User: What surface does this antibody Fv cover on its target, a PIN domain nuclease from Solirubrobacterales?

Target: MRLLLDTHAAVWWVTDDPRLSQRAGEAIDDPGNERLLSAASVWELTIKRKAGKYTGVDLHDVLQTADIAEVPITAAHGRFAADLPLVHGDPFDRVIVAQAMLERCVLVTGDPRLREYGCAVLW

Starting design: VH: QVQLVQSGAEVKKPGSSVKVSCKASGGSFRQSLMSWVRQAPGQGLEWMGGIFPIQGQANYAQKFQGRVTITADESTSTAYMELSSLRSEDTAVYYCARRTDDETNRLFWGQGTLVTVSS VL: DIVMTQSPDSLAVSLGERATINCKSSQSITDELFDDSYLAWYQQKPGQPPKLLIYWGDNRESGVPDRFSGSGSGTDFTLTISSLQAEDVAVYYCQQDYSSPITFGQGTKVEIK

In silico complex, binder last:
Amino acid sequence: MRLLLDTHAAVWWVTDDPRLSQRAGEAIDDPGNERLLSAASVWELTIKRKAGKYTGVDLHDVLQTADIAEVPITAAHGRFAADLPLVHGDPFDRVIVAQAMLERCVLVTGDPRLREYGCAVLW
Amino acid sequence: QVQLVQSGAEVKKPGSSVKVSCKASGGSFRQSLMSWVRQAPGQGLEWMGGIFPIQGQANYAQKFQGRVTITADESTSTAYMELSSLRSEDTAVYYCARRTDDETNRLFWGQGTLVTVSS
Amino acid sequence: DIVMTQSPDSLAVSLGERATINCKSSQSITDELFDDSYLAWYQQKPGQPPKLLIYWGDNRESGVPDRFSGSGSGTDFTLTISSLQAEDVAVYYCQQDYSSPITFGQGTKVEIK
Repeated sequence: MRLLLDTHAAVWWVTDDPRLSQRAGEAIDDPGNERLLSAASVWELTIKRKAGKYTGVDLHDVLQTADIAEVPITAAHGRFAADLPLVHGDPFDRVIVAQAMLERCVLVTGDPRLREYGCAVLW
Repeated sequence: QVQLVQSGAEVKKPGSSVKVSCKASGGSFRQSLMSWVRQAPGQGLEWMGGIFPIQGQANYAQKFQGRVTITADESTSTAYMELSSLRSEDTAVYYCARRTDDETNRLFWGQGTLVTVSS
Repeated sequence: DIVMTQSPDSLAVSLGERATINCKSSQSITDELFDDSYLAWYQQKPGQPPKLLIYWGDNRESGVPDRFSGSGSGTDFTLTISSLQAEDVAVYYCQQDYSSPITFGQGTKVEIK
């Protein structure tokens, strides 16, 4: 499977945080699966750090050192995201969901709100 | 500026149905969550269900599953709630509520529609 | 469903005194990574729709007097009216929008003692 990790899942995976579900952890660690991280998650985390809402690991550094591939944001992703329902109004979530759908990924997320978009979800 | 205008009060007999409309102006109707919330006299707020018009499928609270139908017409920016098999305990004010287009997830409320179910 | 429980159900407070309303959720409605709380407070007067006071747990809506404040995180939230005015007599509701379905507390009626 091609697994697109949401921001929370990515942070919890690289820090071995118990808030990552056992099922998600086993799927991410399975060598038969591809691990993907959106550029939107790097953007989100950087904004939250500047706002004083986050002090943990830098996901940009994770992309340079861990076995996880970047999904860059394309014009197609942006256009698709612009037409998604406004579930809780979070633009980063909409970009990540658009990427999961267009890049045919399973989105790894524990966020119940992201299930409302209708994309394939694992937790 | 977001405004929600609902259809007028109705008096209904038990066993019948009612359909309440909610016309929205401002913001992006097709992408916004349009919810229906009812309030029986002297009681609290009870979420009935909601729809994102762009998806075309509504989600319902389990209590109302099978009796309520929520729809949206993008061409008129109007959401509808139809409640069937009415009983006297369905007497309530029915509100439409629209979640804001921004990250705050605030609700804008319609003026409410009184539905009275009596024989 | 996330159950929202308010306390007390009713509250009588002398004019000019502090009123405090508590709201407890059956599970956390605060984002664990960023500490964003998906909780709103509404005021409702007879014959009117609810009026938003507080969003994101502690942000005051535009036009709301500064005597209204929100606090808390996780599962425990508080609405405070620092100096009760006559126009503050109403029913107050907390509401979560963390997950579907949207749910409300049962309401707290605030009266002048």

Advisor: The heavy chain lies along the target loop around Pro85, Leu86 and Val87. The light chain covers a largely helical surface, including target His8, Lys48 and Arg113. Numbering is sequential along each chain. All structures and binding outcomes here are computed predictions, not measurements.

User: The first round makes light-chain Glu32→Pro and Ser99→Tyr. What happens?

Advisor: Glu32 rests against target Arg19, and Ser99 against target Pro112. The pair ranks higher and becomes the working design. Pro32 meets target His8 and Trp12 and hydrogen-bonds to Arg19 through its backbone, while Tyr99 stays on Pro112. Proline may stiffen the loop and tyrosine may offer a broader surface, but neither is tested alone.

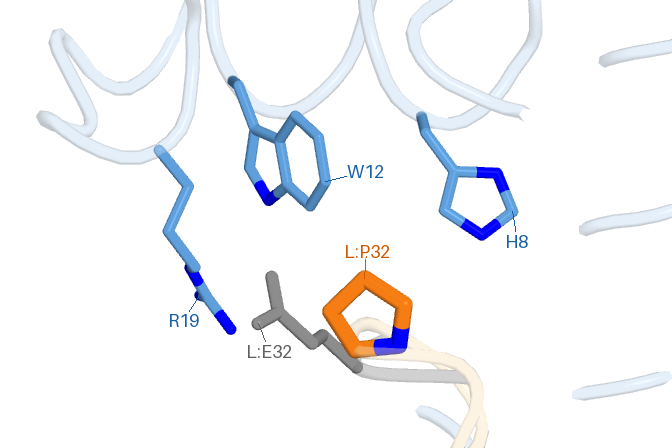
Light-chain Glu32→Pro beside target His8, Trp12 and Arg19, with the old side chain gray, the new one orange and target residues blue. Here and below, any dashes link polar atoms that lie close in one sampled model; a bond that most other predictions lack is treated as absent in the text.

User: What about heavy-chain Arg99→Gln with Thr104→Trp?

Advisor: Arg99 touches target Val87 and hydrogen-bonds to its backbone; Thr104 has no stable contact. This variant comes out behind in the prediction. Trp104 reaches target His88 and Gly89, but Gln99 disengages, and light-chain Tyr38 loses its bond to target Arg113. Glutamine may be too short to replace arginine here.

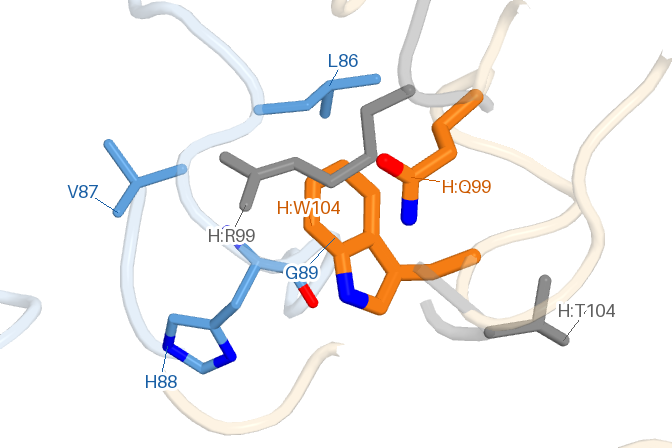
Heavy-chain Arg99→Gln and Thr104→Trp near target Leu86, Val87, His88 and Gly89.

User: And light-chain Asp31→Asn with Leu33→Ala?

Advisor: Asp31 hydrogen-bonds to target His8, and Leu33 nestles among target His8, Val11 and Tyr54. The design underperforms in silico. Asn31 only grazes target Asp111, and Ala33 keeps just His8. Removing a charge and shrinking a hydrophobic side chain could both contribute.

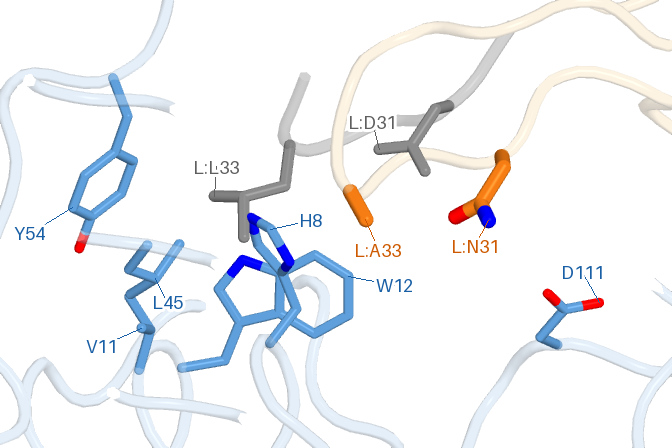
Light-chain Asp31→Asn and Leu33→Ala with target His8, Val11, Tyr54 and Asp111.

User: How do light-chain Asp31→Glu and Asp36→Gly fare?

Advisor: Asp31 bonds to target His8, while Asp36 forms salt bridges with target Lys48 and Lys53. The combination is predicted to be very damaging. Glu31 preserves the His8 bond, but glycine offers the lysines nothing, which makes the missing carboxylate the likelier cause.

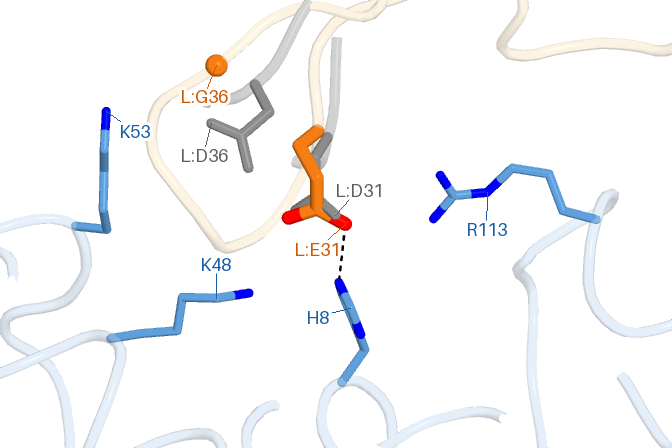
Light-chain Asp31→Glu and Asp36→Gly near target His8, Lys48, Lys53 and Arg113.

User: Suppose light-chain Asp36→Gly comes with heavy-chain Ser32→Thr instead.

Advisor: Ser32 only brushes target Leu86, and Asp36 holds the lysines. This ranks far lower too. Thr32 sits more firmly against Leu86, but the salt bridges vanish again. Their loss in both rounds suggests that this positive patch needs an acidic partner.

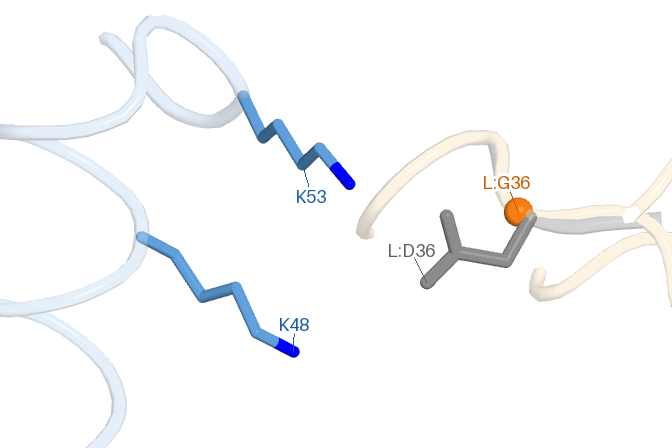
Light-chain Asp36→Gly beside target Lys48 and Lys53.

User: What follows from heavy-chain Gln55→Asn and Asp101→Glu?

Advisor: Gln55 lies against target Pro85, and Asp101 against target Leu86. These substitutions come out ahead in the prediction and join the working design. Asn55 largely withdraws from Pro85, Glu101 stays on Leu86, and heavy-chain Glu103 now touches target Asp90. The contacts offer no clear explanation for the gain.

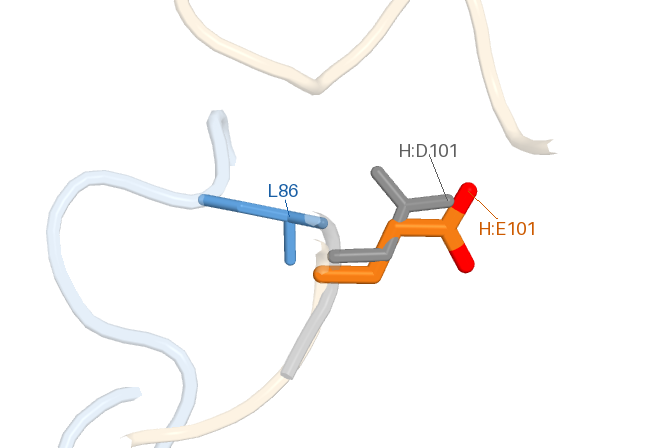
Heavy-chain Asp101→Glu beside target Leu86.

User: Next comes heavy-chain Met34→Ile with Thr104→Trp.

Advisor: Neither original residue contacts the target consistently. The variant ranks lower. Neither replacement engages it either, and light-chain Tyr38 loses a hydrogen bond it has in the working design, to target His88. The effect is probably indirect, perhaps through loop shape.

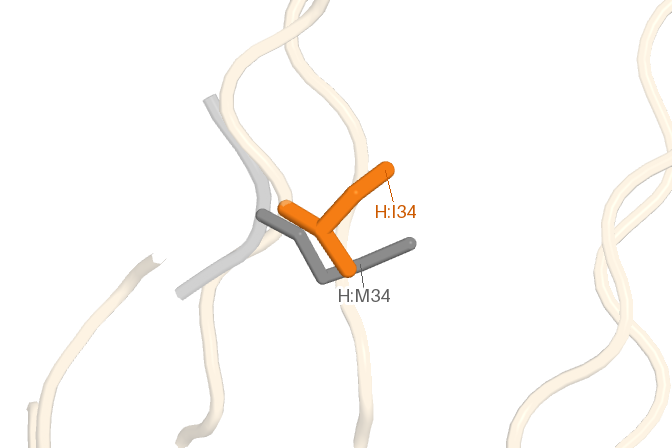
Heavy-chain Met34→Ile, with no target residue close enough to draw.

User: And heavy-chain Thr104→Trp with light-chain Ile29→Leu?

Advisor: Both positions start without lasting target contacts. The pair underperforms in silico. The new side chains also stay clear, while heavy-chain Asn105 picks up target His88 and Gly89, and light-chain Tyr38 lets go of His88. That exchange may be unfavorable.

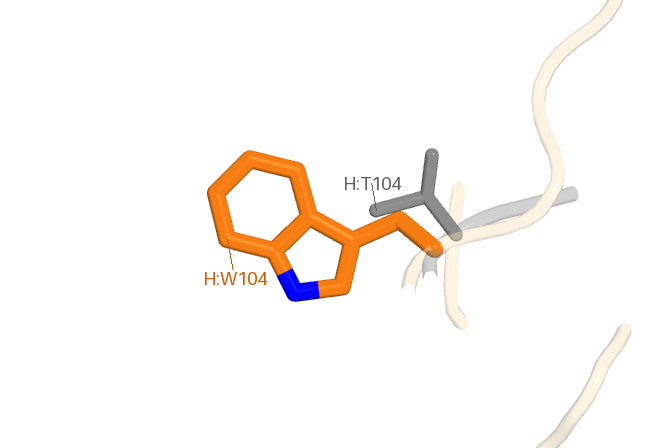
Heavy-chain Thr104→Trp, with no target residue near enough to show.

User: What do heavy-chain Gln31→Asn and light-chain Asn59→Asp do?

Advisor: Gln31 hydrogen-bonds to the backbone of target Ala82 and Leu84, and pairs backbone to backbone with target Leu86. Asn59 has no regular partner. Together the substitutions come out behind in the prediction. Asn31 keeps those bonds and Asp59 stays unengaged, so local contacts do not explain it. Elsewhere, light-chain Tyr38 loses target His88 and light-chain Tyr98 loses target Pro112.

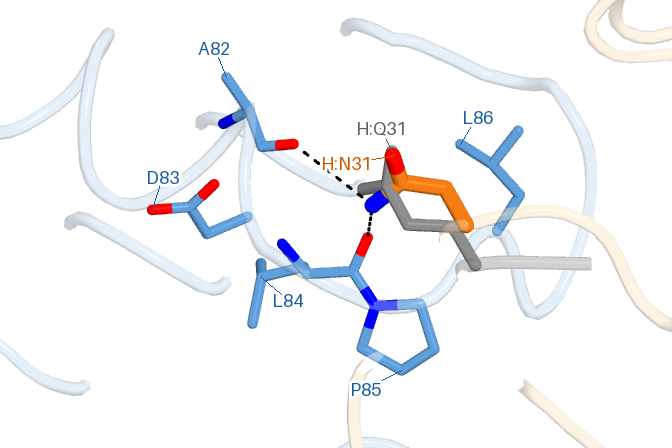
Heavy-chain Gln31→Asn along the target stretch from Ala82 to Leu86.

User: How about heavy-chain Asp102→Glu with Thr104→Trp?

Advisor: Asp102 skims target Gly89, and Thr104 is free of the target. The pair is predicted to be tolerated, ranking about level, and is not carried forward. Glu102 makes no lasting contact, while Trp104 spreads over target His88 through Pro91. Heavy-chain Gln31 loses target Leu84 and Leu86, so gains and losses may cancel.

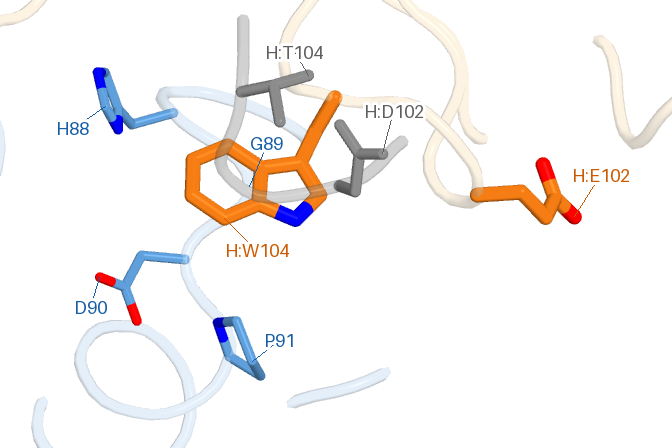
Heavy-chain Asp102→Glu and Thr104→Trp near target His88, Gly89, Asp90 and Pro91, with the old binder laid onto the new pose.

User: What if heavy-chain Gln31→Asn and Thr104→Trp are combined?

Advisor: Gln31 grips the target backbone at Ala82, Leu84 and Leu86, whereas Thr104 holds nothing. This ranks far lower. Trp104 touches target His88 and Gly89, but Asn31 now scarcely reaches its partners. Since asparagine keeps those bonds in the earlier round, the shorter amide may be adequate only when the surrounding loops allow it.

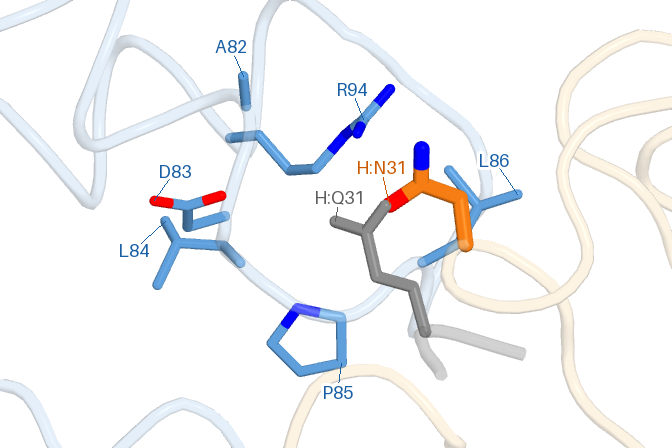
Heavy-chain Gln31→Asn near target Ala82, Leu84, Leu86 and Arg94.

User: And heavy-chain Thr104→Trp with light-chain Ser100→Thr?

Advisor: Thr104 lacks a partner, and Ser100 lightly touches target Glu116. The prediction puts this variant well behind. Trp104 stays unengaged, Thr100 hydrogen-bonds to Glu116, and heavy-chain Asn105 bonds to the backbone of target Gly89. These added contacts leave the drop unexplained.

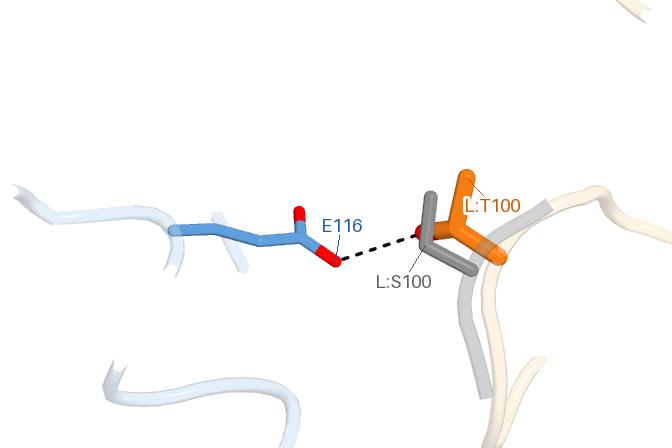
Light-chain Ser100→Thr beside target Glu116.

User: What happens with heavy-chain Glu101→Asn and light-chain Phe34→Ile?

Advisor: Glu101 leans on target Leu86, and Phe34 sits among target His8, Glu44, Leu45, Lys48 and Tyr54. The design underperforms badly in silico. Asn101 retains Leu86, but Ile34 touches only target Lys48 and Lys53. A shorter, branched side chain probably cannot fill the space the ring occupies.

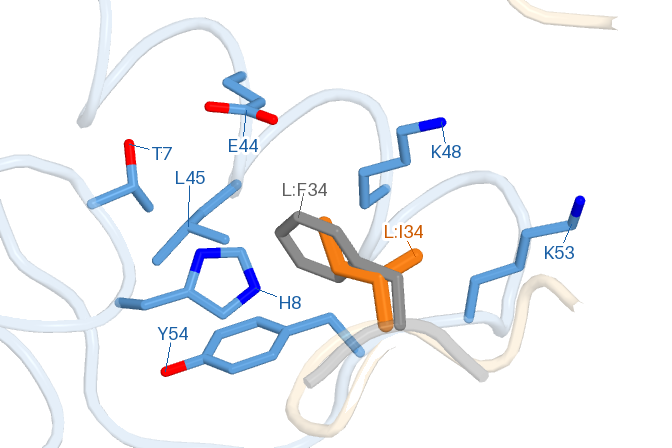
Light-chain Phe34→Ile amid target His8, Glu44, Leu45, Lys48, Lys53 and Tyr54.

User: And heavy-chain Asp102→Ser with Glu103→His?

Advisor: Asp102 grazes target Gly89. In the working design, Glu103 forms a salt bridge with target Lys48 and touches target Gly89 and Asp90, despite sharing the latter's charge. The substitutions are predicted to be strongly damaging. Neither new residue holds the target, suggesting that losing the salt bridge outweighs any relief from repulsion.

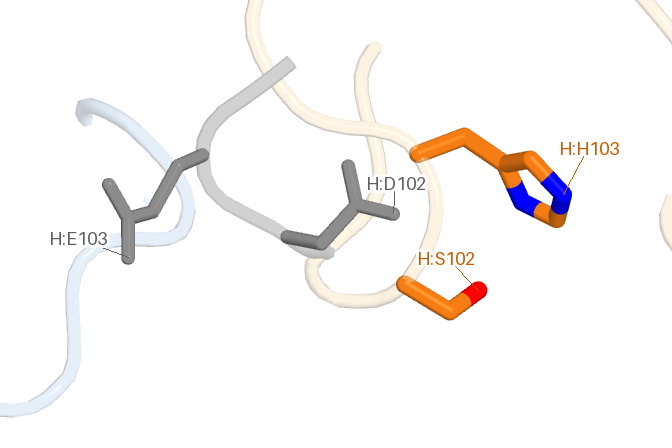
Heavy-chain Asp102→Ser and Glu103→His, with the old binder laid onto the new pose and no target residue close enough to draw.

User: What about light-chain Phe34→Ser with Tyr38→Phe?

Advisor: Phe34 occupies the hollow around target Leu45 and Tyr54, and Tyr38 hydrogen-bonds to target His88 and Arg113. The result ranks much lower. Ser34 only brushes target Lys48, and Phe38, lacking the hydroxyl, stays against Arg113 but loses both bonds. Light-chain residues 31 to 33 also shed contacts, so the ring at position 34 may help seat the whole loop.

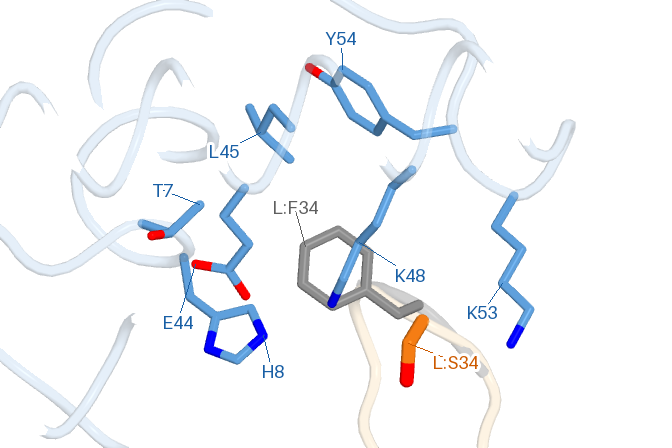
Light-chain Phe34→Ser amid target His8, Glu44, Leu45, Lys48 and Tyr54.

User: Which design is best overall?

Advisor: The working design from round six, carrying light-chain Glu32→Pro and Ser99→Tyr plus heavy-chain Gln55→Asn and Asp101→Glu. It ranks far higher than the start, and its predicted interface is of moderate confidence.

Final design: VH: QVQLVQSGAEVKKPGSSVKVSCKASGGSFRQSLMSWVRQAPGQGLEWMGGIFPINGQANYAQKFQGRVTITADESTSTAYMELSSLRSEDTAVYYCARRTEDETNRLFWGQGTLVTVSS VL: DIVMTQSPDSLAVSLGERATINCKSSQSITDPLFDDSYLAWYQQKPGQPPKLLIYWGDNRESGVPDRFSGSGSGTDFTLTISSLQAEDVAVYYCQQDYYSPITFGQGTKVEIK

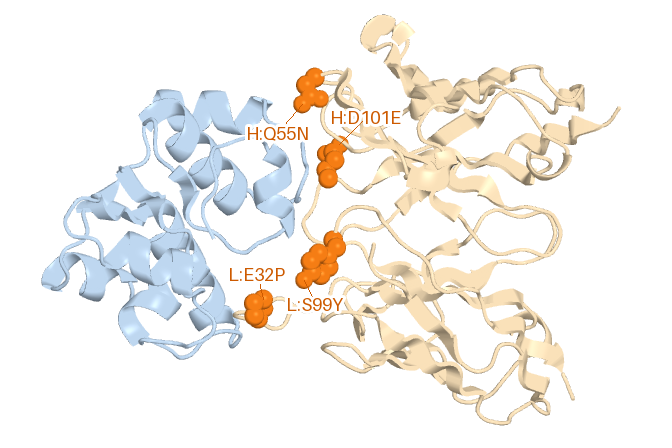
The whole final complex, with the target pale blue, the binder pale orange and the side chains that differ from the start as orange spheres.

User: So what does this target want from a binder?

Advisor: With the caveat that every substitution comes paired with another, the predictions favor a light-chain loop with acidic Asp31 by target His8, Pro32 against target Trp12, hydrophobic Leu33 and aromatic Phe34 beside target Tyr54, and a tyrosine hydroxyl at 38 for target His88 and Arg113. Light-chain Tyr98 and Tyr99 cover target Pro112.

They also favor carboxylates facing the target's lysines: light-chain Asp36 for Lys48 and Lys53, and heavy-chain Glu103 for Lys48. Along the target loop, heavy-chain Gln31 and Arg99 provide long side chains for backbone hydrogen bonds, while heavy-chain Phe52 and Ile54, never varied, offer hydrophobic cover for target Pro85.

The predictions argue against removing those charges or shrinking light-chain Leu33 and Phe34. Tryptophan at heavy-chain 104 never comes out ahead in any pairing, even when it adds contacts.